The target is a bacterial ArsR family transcriptional regulator, or possibly one domain of it.

Target sequence: MMSHEGELYRQHVRLSLLRCLVKAADYSLNDSILCDMLRAVRFSVTRDQVRGELYWLAEQGLLRIETYDTITVAVLTERGQDVAIGTASHPGIKRPSAR

Starting nanobody, numbered sequentially along the chain: EVQLVESGGGLVQAGDSLRLSCTASGRTSDINYVAWFRQAPGKEREFVSVIQLLLEMIDYADSVRGRFSISADSAKNTVYLQMNSLKPEDTAVYYCAVSRGFVYLGGVSESDFDHWGQGTQVTVSS

Every structure and every effect on binding described here comes from computation, not from experiment.

## Variant 1

True or false: with N32→Y/F102→L, the binder is no longer predicted to bind as well as the parent sequence, the best design so far.

True, predicted binding is weaker, so the parent stays. Binder N32, in CDR1, rests on target V41 and hydrogen-bonds to its backbone, while F102, in CDR3, lies against target Y9, H12 and F43. The variant has no reliable pose, but losing a compact polar group or a ring among aromatic neighbours could plausibly hurt.

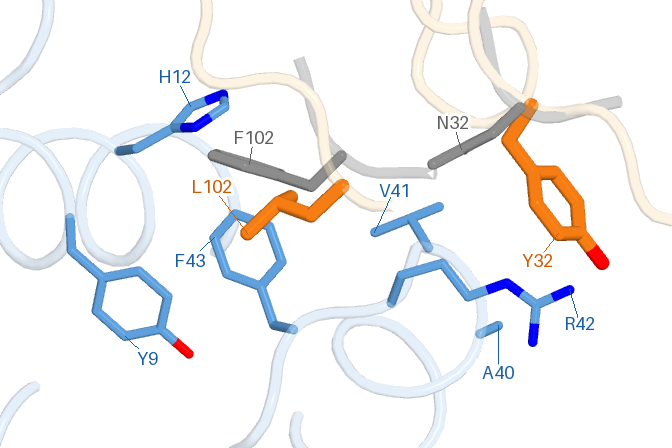
N32→Y/F102→L near target Y9, H12, V41 and F43, with old side chains gray, new ones orange and target residues blue. Only one of the repeated predictions is pictured each time, with dashes for its possible hydrogen bonds; a bond that most other predictions lack is treated as absent in the text.

## Variant 2

I'm deciding whether to order L54→I/L105→Y. Is it expected to bind better or worse than the parent sequence?

Much worse, and neither mutation is kept. Binder L54, in CDR2, contacts target V41. In CDR3, L105 leans on target H12 and hydrogen-bonds to it through its own backbone. The variant cannot be placed confidently, so the mutation responsible is unclear.

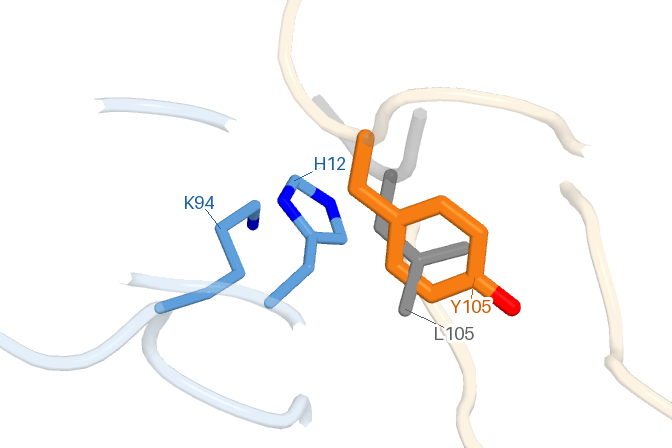
L105→Y beside target H12 and K94.

## Variant 3

Is predicted binding gained or reduced with L54→F/L105→G?

Greatly reduced, and the parent stands. No dependable pose emerges. Glycine removes the side chain that meets target H12 and may loosen CDR3, but this pair cannot separate that from the effect of a ring near target V41.

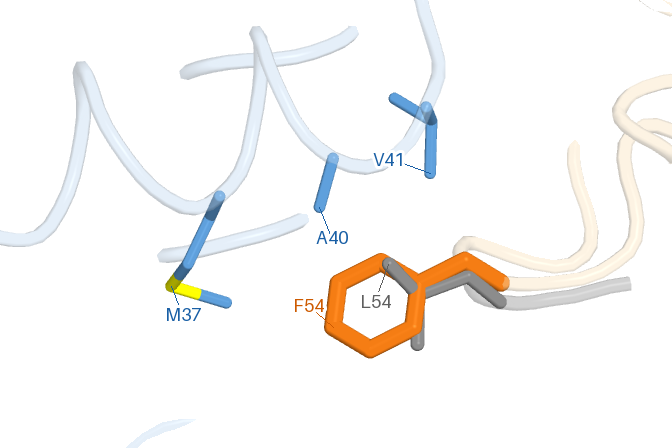
L54→F beside target M37, A40 and V41.

## Variant 4

Does I58→P/G106→S compromise predicted recognition of the target?

Yes, modelled recognition suffers, so both are dropped. Binder I58, in CDR2, sits against target S97, whereas proline only grazes target K94. In CDR3, position 106 trades a faint touch on K94 for contact with target L8. Binder L105 gains K94, but Y104 loses L8 and the L105 backbone bond to target H12 disappears, suggesting that the loop shifts.

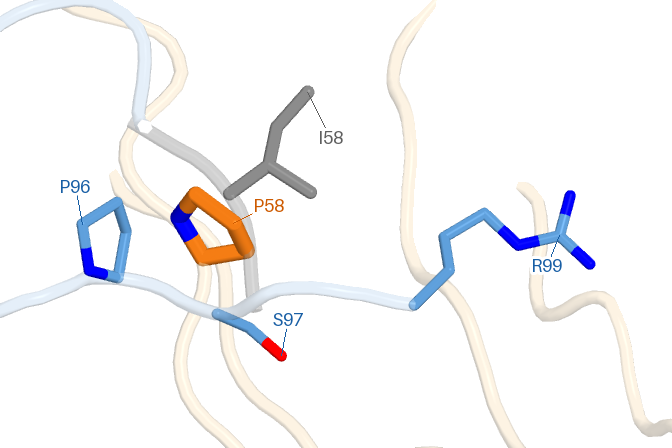
I58→P beside target P96, S97 and R99.

## Variant 5

True or false: with I58→Y/D59→S, predicted binding falls below that of the parent sequence.

True, it falls far below, and the parent is retained. Both CDR2 residues meet target S97, I58 by packing and D59 by a hydrogen bond. Serine may be too short to replace aspartate, though no trustworthy pose is available to check.

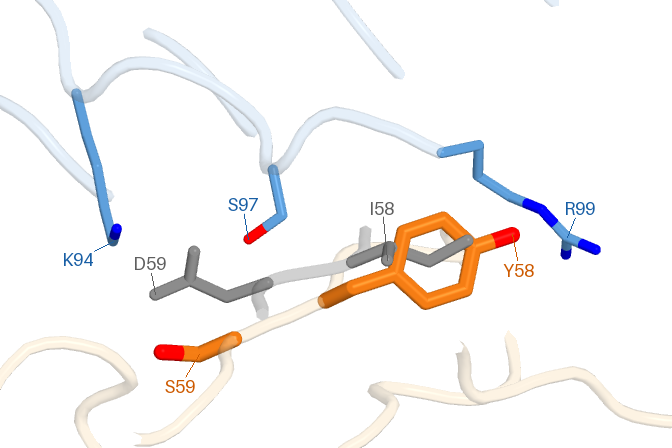
I58→Y/D59→S near target K94, S97 and R99.

## Variant 6

Should I expect D30→Y/L54→A to bind better or worse than the parent sequence?

Far worse, so it is set aside. Binder D30, in CDR1, only brushes target R42, while L54 covers target V41. Alanine offers less hydrophobic surface, a possible cause, but the variant's placement is too uncertain to tell.

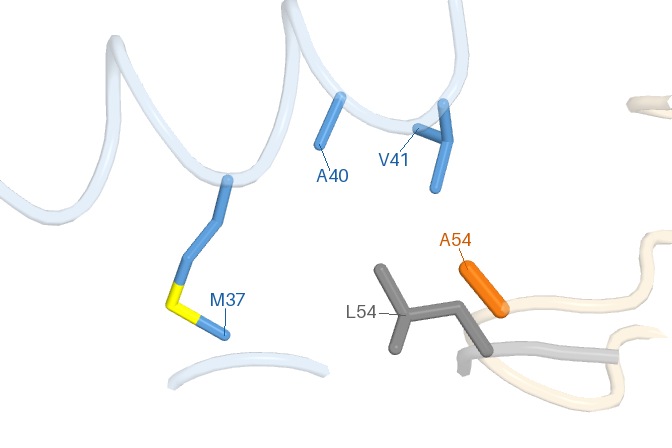
L54→A beside target M37, A40 and V41.

## Variant 7

Does E56→W/L105→A raise or lower predicted binding?

It lowers the prediction sharply, leaving the parent in place. Binder E56, in CDR2, forms a salt bridge with target K23 and a backbone hydrogen bond to target R19. Tryptophan cannot pair charges, and alanine at 105 offers target H12 little to rest on. Without a credible pose, either remains suspect.

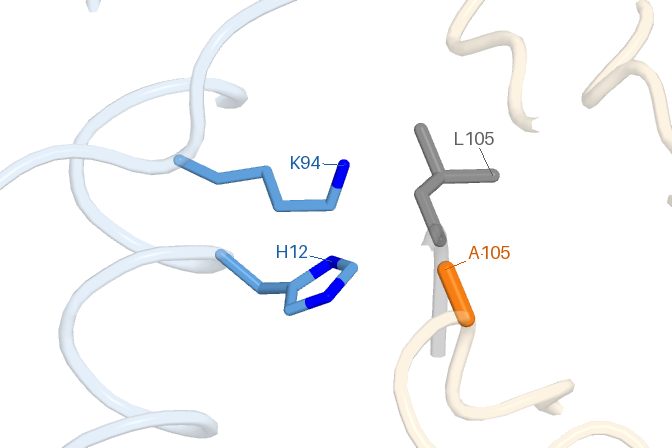
L105→A beside target H12 and K94.

## Variant 8

Is recognition expected to suffer with D59→L/R100→K?

Yes, severely, and neither mutation is adopted. Leucine's side chain cannot make the hydrogen bond that binder D59 forms with target S97. The CDR3 mutation preserves the charge at a residue that scarcely reaches target R42. That points tentatively to position 59, although the modelled complex is unreliable.

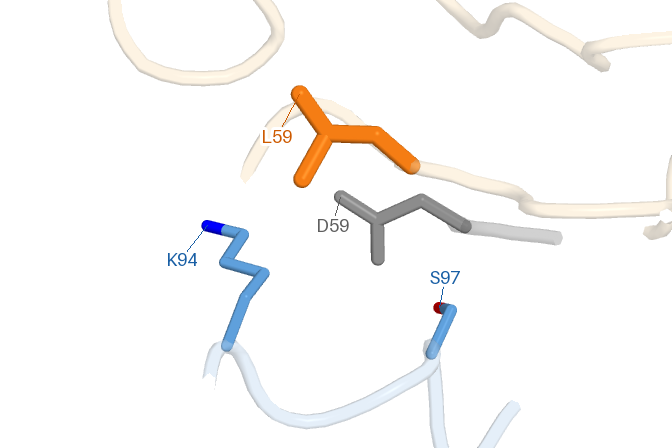
D59→L beside target K94 and S97.

## Variant 9

True or false: D30→N/D59→F is predicted to bind less well than the parent sequence.

True, predicted binding declines, and the parent stays. Binder position 30 skims target R42 as before. F59 lies against target K94 instead of bonding to S97. The backbone of binder Y60 picks up a bond to S97, but that of L105 loses its bond to target H12. The new contacts apparently fail to compensate.

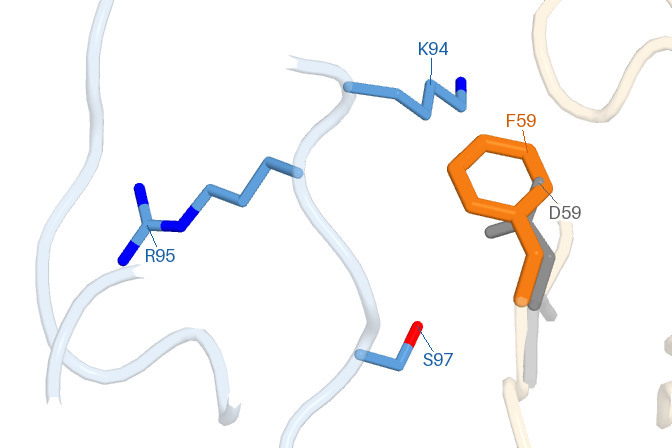
D59→F near target K94, R95 and S97.

## Variant 10

If I order V103→I/G107→L, should I expect better or worse binding than from the parent sequence?

Better; predicted binding improves, and this variant becomes the parent. Neither CDR3 position had a steady target contact. Now I103 lightly touches target H12 and L107 brushes target L8, while binder L105 stops packing on H12 but keeps its backbone bond. These faint contacts hardly explain the gain. The larger side chains may steady the loop, and neither can be credited alone.

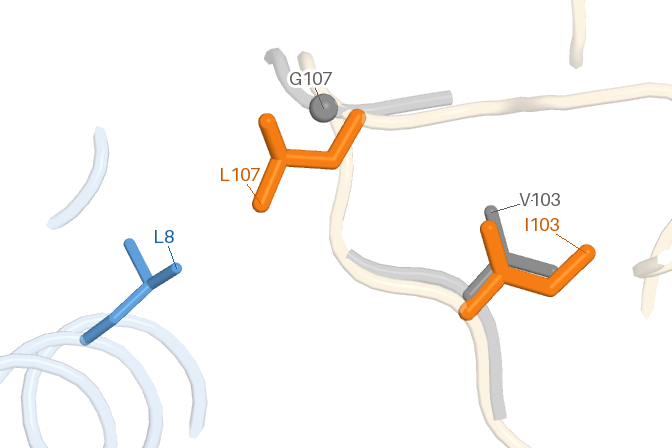
V103→I/G107→L with target L8.

## Variant 11

Is modelled binding gained or reduced with L54→F/M57→L?

Gained, and both mutations join the parent sequence. Where binder L54 met only target V41, phenylalanine also reaches target K23 and M37. In the same loop, L57 preserves methionine's contacts with target L15 and R19. The ring's wider coverage is a likely contributor, though it is not isolated. Its success here suggests that L105→G was the problem in variant 3.

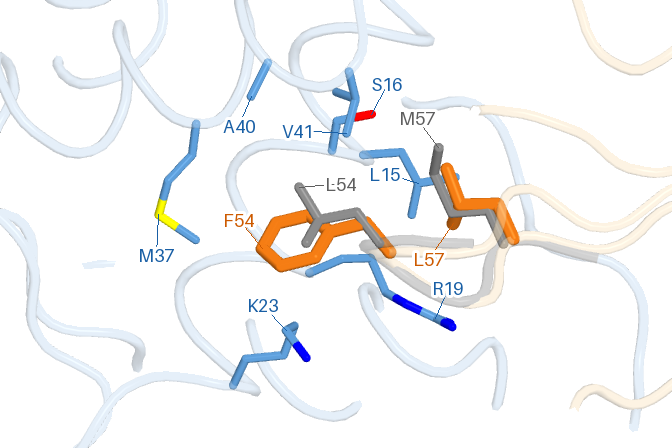
L54→F/M57→L among target L15, R19, K23, M37 and V41.

## Variant 12

Does F102→P/L105→Y compromise recognition in the model?

Yes, badly, so the new parent holds. Binder F102 spans target Y9, H12, R42 and F43. Proline lacks that broad ring and constrains the backbone close to the bond between binder L105 and H12. No convincing pose is found, and L105→Y has already appeared in another large loss.

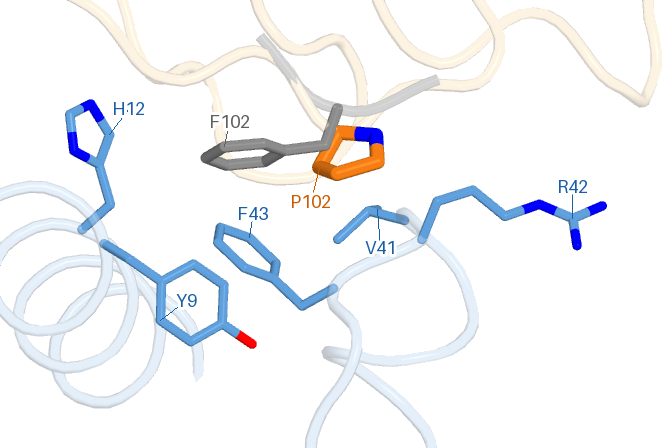
F102→P near target Y9, H12, R42 and F43.

## Variant 13

True or false: with G101→W/L105→E, the binder is no longer expected to match the parent sequence.

True, predicted binding is far weaker, and both are discarded. Binder G101 just grazes target R42. Tryptophan adds great bulk there, and glutamate brings a charge to the position that bonds to target H12. Either might distort CDR3, but the pose is unresolved.

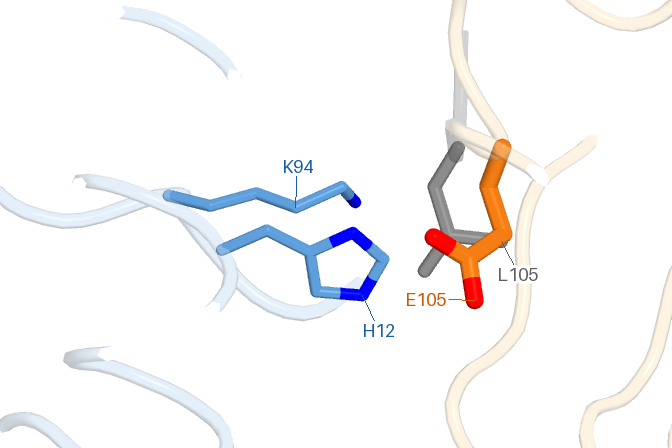
L105→E beside target H12 and K94.

## Variant 14

I'm considering N32→A/L57→V. Is its predicted binding better or worse than that of the parent sequence?

Much worse, so the parent continues. Binder A32 loses asparagine's hydrogen bond and packing with target V41 and merely brushes target R42. V57 still meets target L15 and R19, and binder L55 gains contact with V41. The visible loss is at position 32, making it the likelier cause.

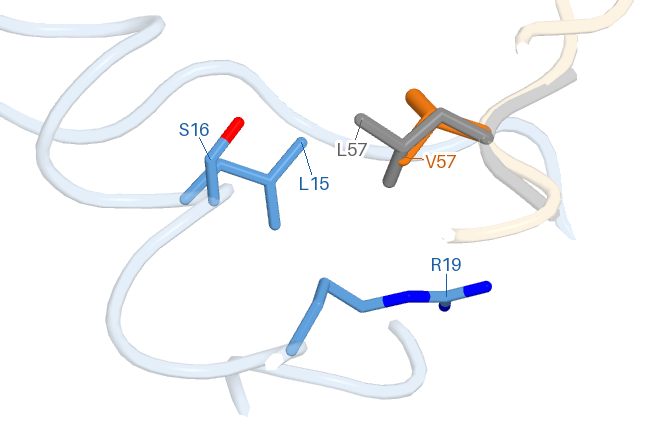
L57→V beside target L15, S16 and R19.

## Variant 15

Does the model show binding gained or reduced with L57→D/Y104→I?

Strongly reduced, and neither is carried forward. Binder D57 keeps target L15 and hydrogen-bonds to target H12 and S16, but leaves R19. I104 retains target L8 and Y9, exchanging H12 for E5.

Elsewhere, binder D59 gains a salt bridge to target K94, and Y60 reaches target A98. However, binder N32 stops packing on V41, E56 loses its backbone bond to R19, and I58 loses its backbone pairing with S97. The new polar contacts probably cannot repay these losses and the cost of a charge beside hydrophobic L15.

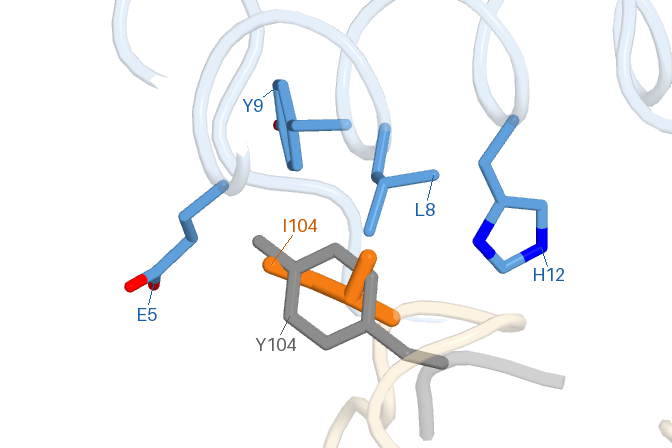
Y104→I near target E5, L8, Y9 and H12.

## Variant 16

Does F54→Y/L57→F impair predicted recognition?

Yes, heavily, and the parent is unchanged. Tyrosine adds a hydroxyl to the ring that meets target K23, M37 and V41, and phenylalanine adds bulk beside target L15 and R19. Crowding is plausible, but the variant yields no firm pose.

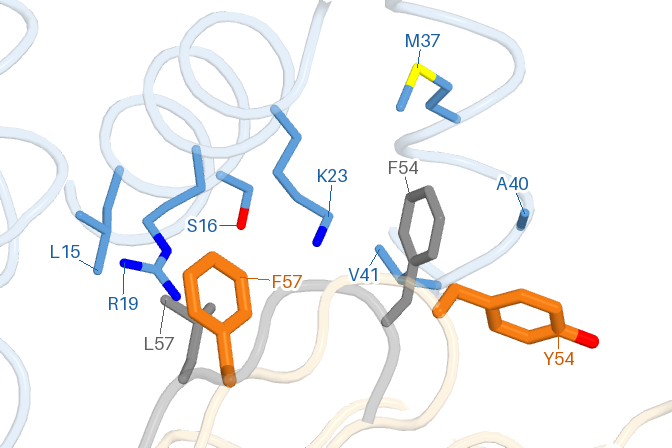
F54→Y/L57→F among target L15, R19, K23, M37 and V41.

## Variant 17

True or false: N32→S/D59→S falls short of the parent sequence in predicted binding.

True, by a wide margin, so it is not kept. Binder S32 only skims target V41 and R42, and S59 only skims target S97. Both original hydrogen bonds vanish. Serine is polar, but it seems too short at these positions.

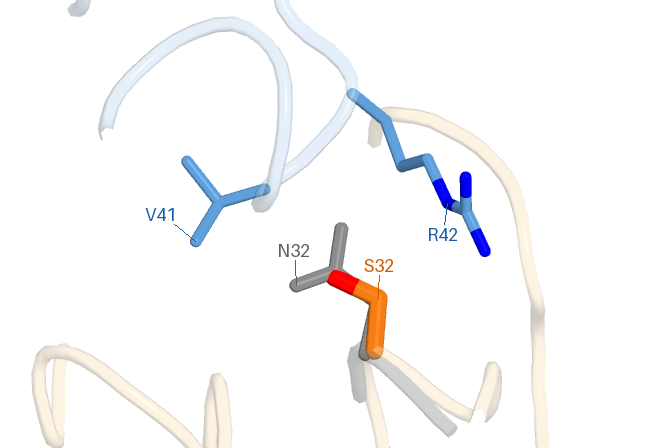
N32→S beside target V41 and R42.

## Variant 18

Would L55→F/L105→F be expected to bind better or worse than the parent sequence?

Far worse, and the parent remains. Binder L55, in CDR2, nestles against target S16, R19 and C20, with a backbone bond to R19. A ring may not fit there, or at 105 near target H12. The model cannot settle on a pose to distinguish these possibilities.

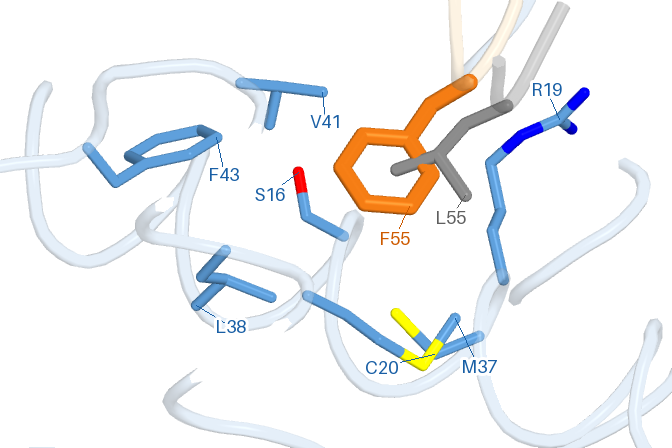
L55→F near target S16, R19 and C20.

## Variant 19

Is predicted binding gained or reduced with R100→S/Y104→F?

Greatly reduced, so both are dropped. Binder position 100 keeps its backbone bond to target R42, and I58 gains packing on target S97. F104 holds target L8 and Y9 but loses H12, as isoleucine did. Tyrosine's hydroxyl may help seat the ring, though removing arginine could also unsettle CDR3.

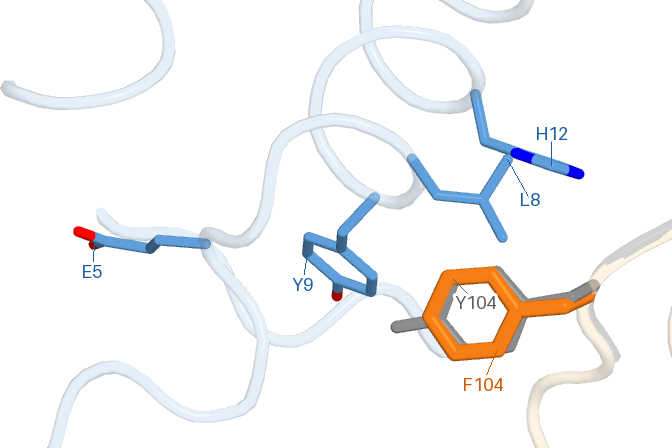
Y104→F near target E5, L8, Y9 and H12.

## The resulting design

The best design is variant 11, carrying L54→F/M57→L/V103→I/G107→L. It is predicted to bind far better than the starting nanobody, with moderate confidence in the modelled interface.

Final sequence: EVQLVESGGGLVQAGDSLRLSCTASGRTSDINYVAWFRQAPGKEREFVSVIQLFLELIDYADSVRGRFSISADSAKNTVYLQMNSLKPEDTAVYYCAVSRGFIYLGLVSESDFDHWGQGTQVTVSS

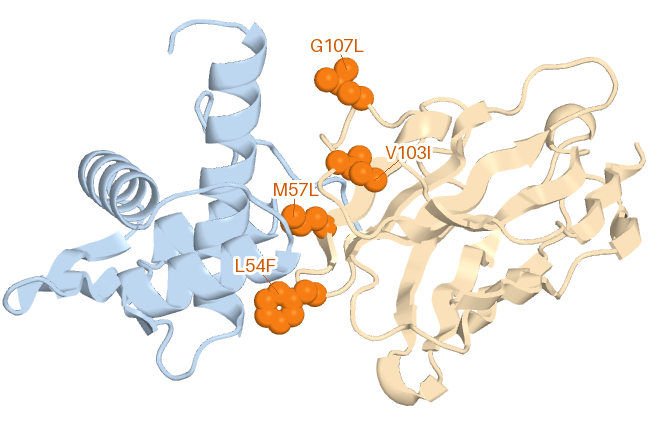
The final complex, with the target pale blue, the binder pale orange and side chains that differ from the start as orange spheres.

What does this target want from a binder? The predictions favor hydrophobic CDR2 side chains on its helices: F54 across target K23, M37 and V41, L55 against S16, R19 and C20, and L57 against L15 and R19. In CDR3 they favor aromatic F102 and Y104 around target Y9 and H12, with I103 and L107 at the margin.

They also favor polar side chains with enough reach: binder N32 for the backbone of target V41, and D59 for target S97, which binder I58, Y60 and R65 also contact. Backbone bonds from binder L55 and E56 to target R19, R100 to R42, and L105 to H12 complete the interface.

Because mutations come in pairs, individual blame is uncertain. Still, the predictions argue against shortening or replacing N32 or D59, putting a charge or ring at 57, removing the rings at 102 and 104, or changing L105, where every variant tried fares far worse.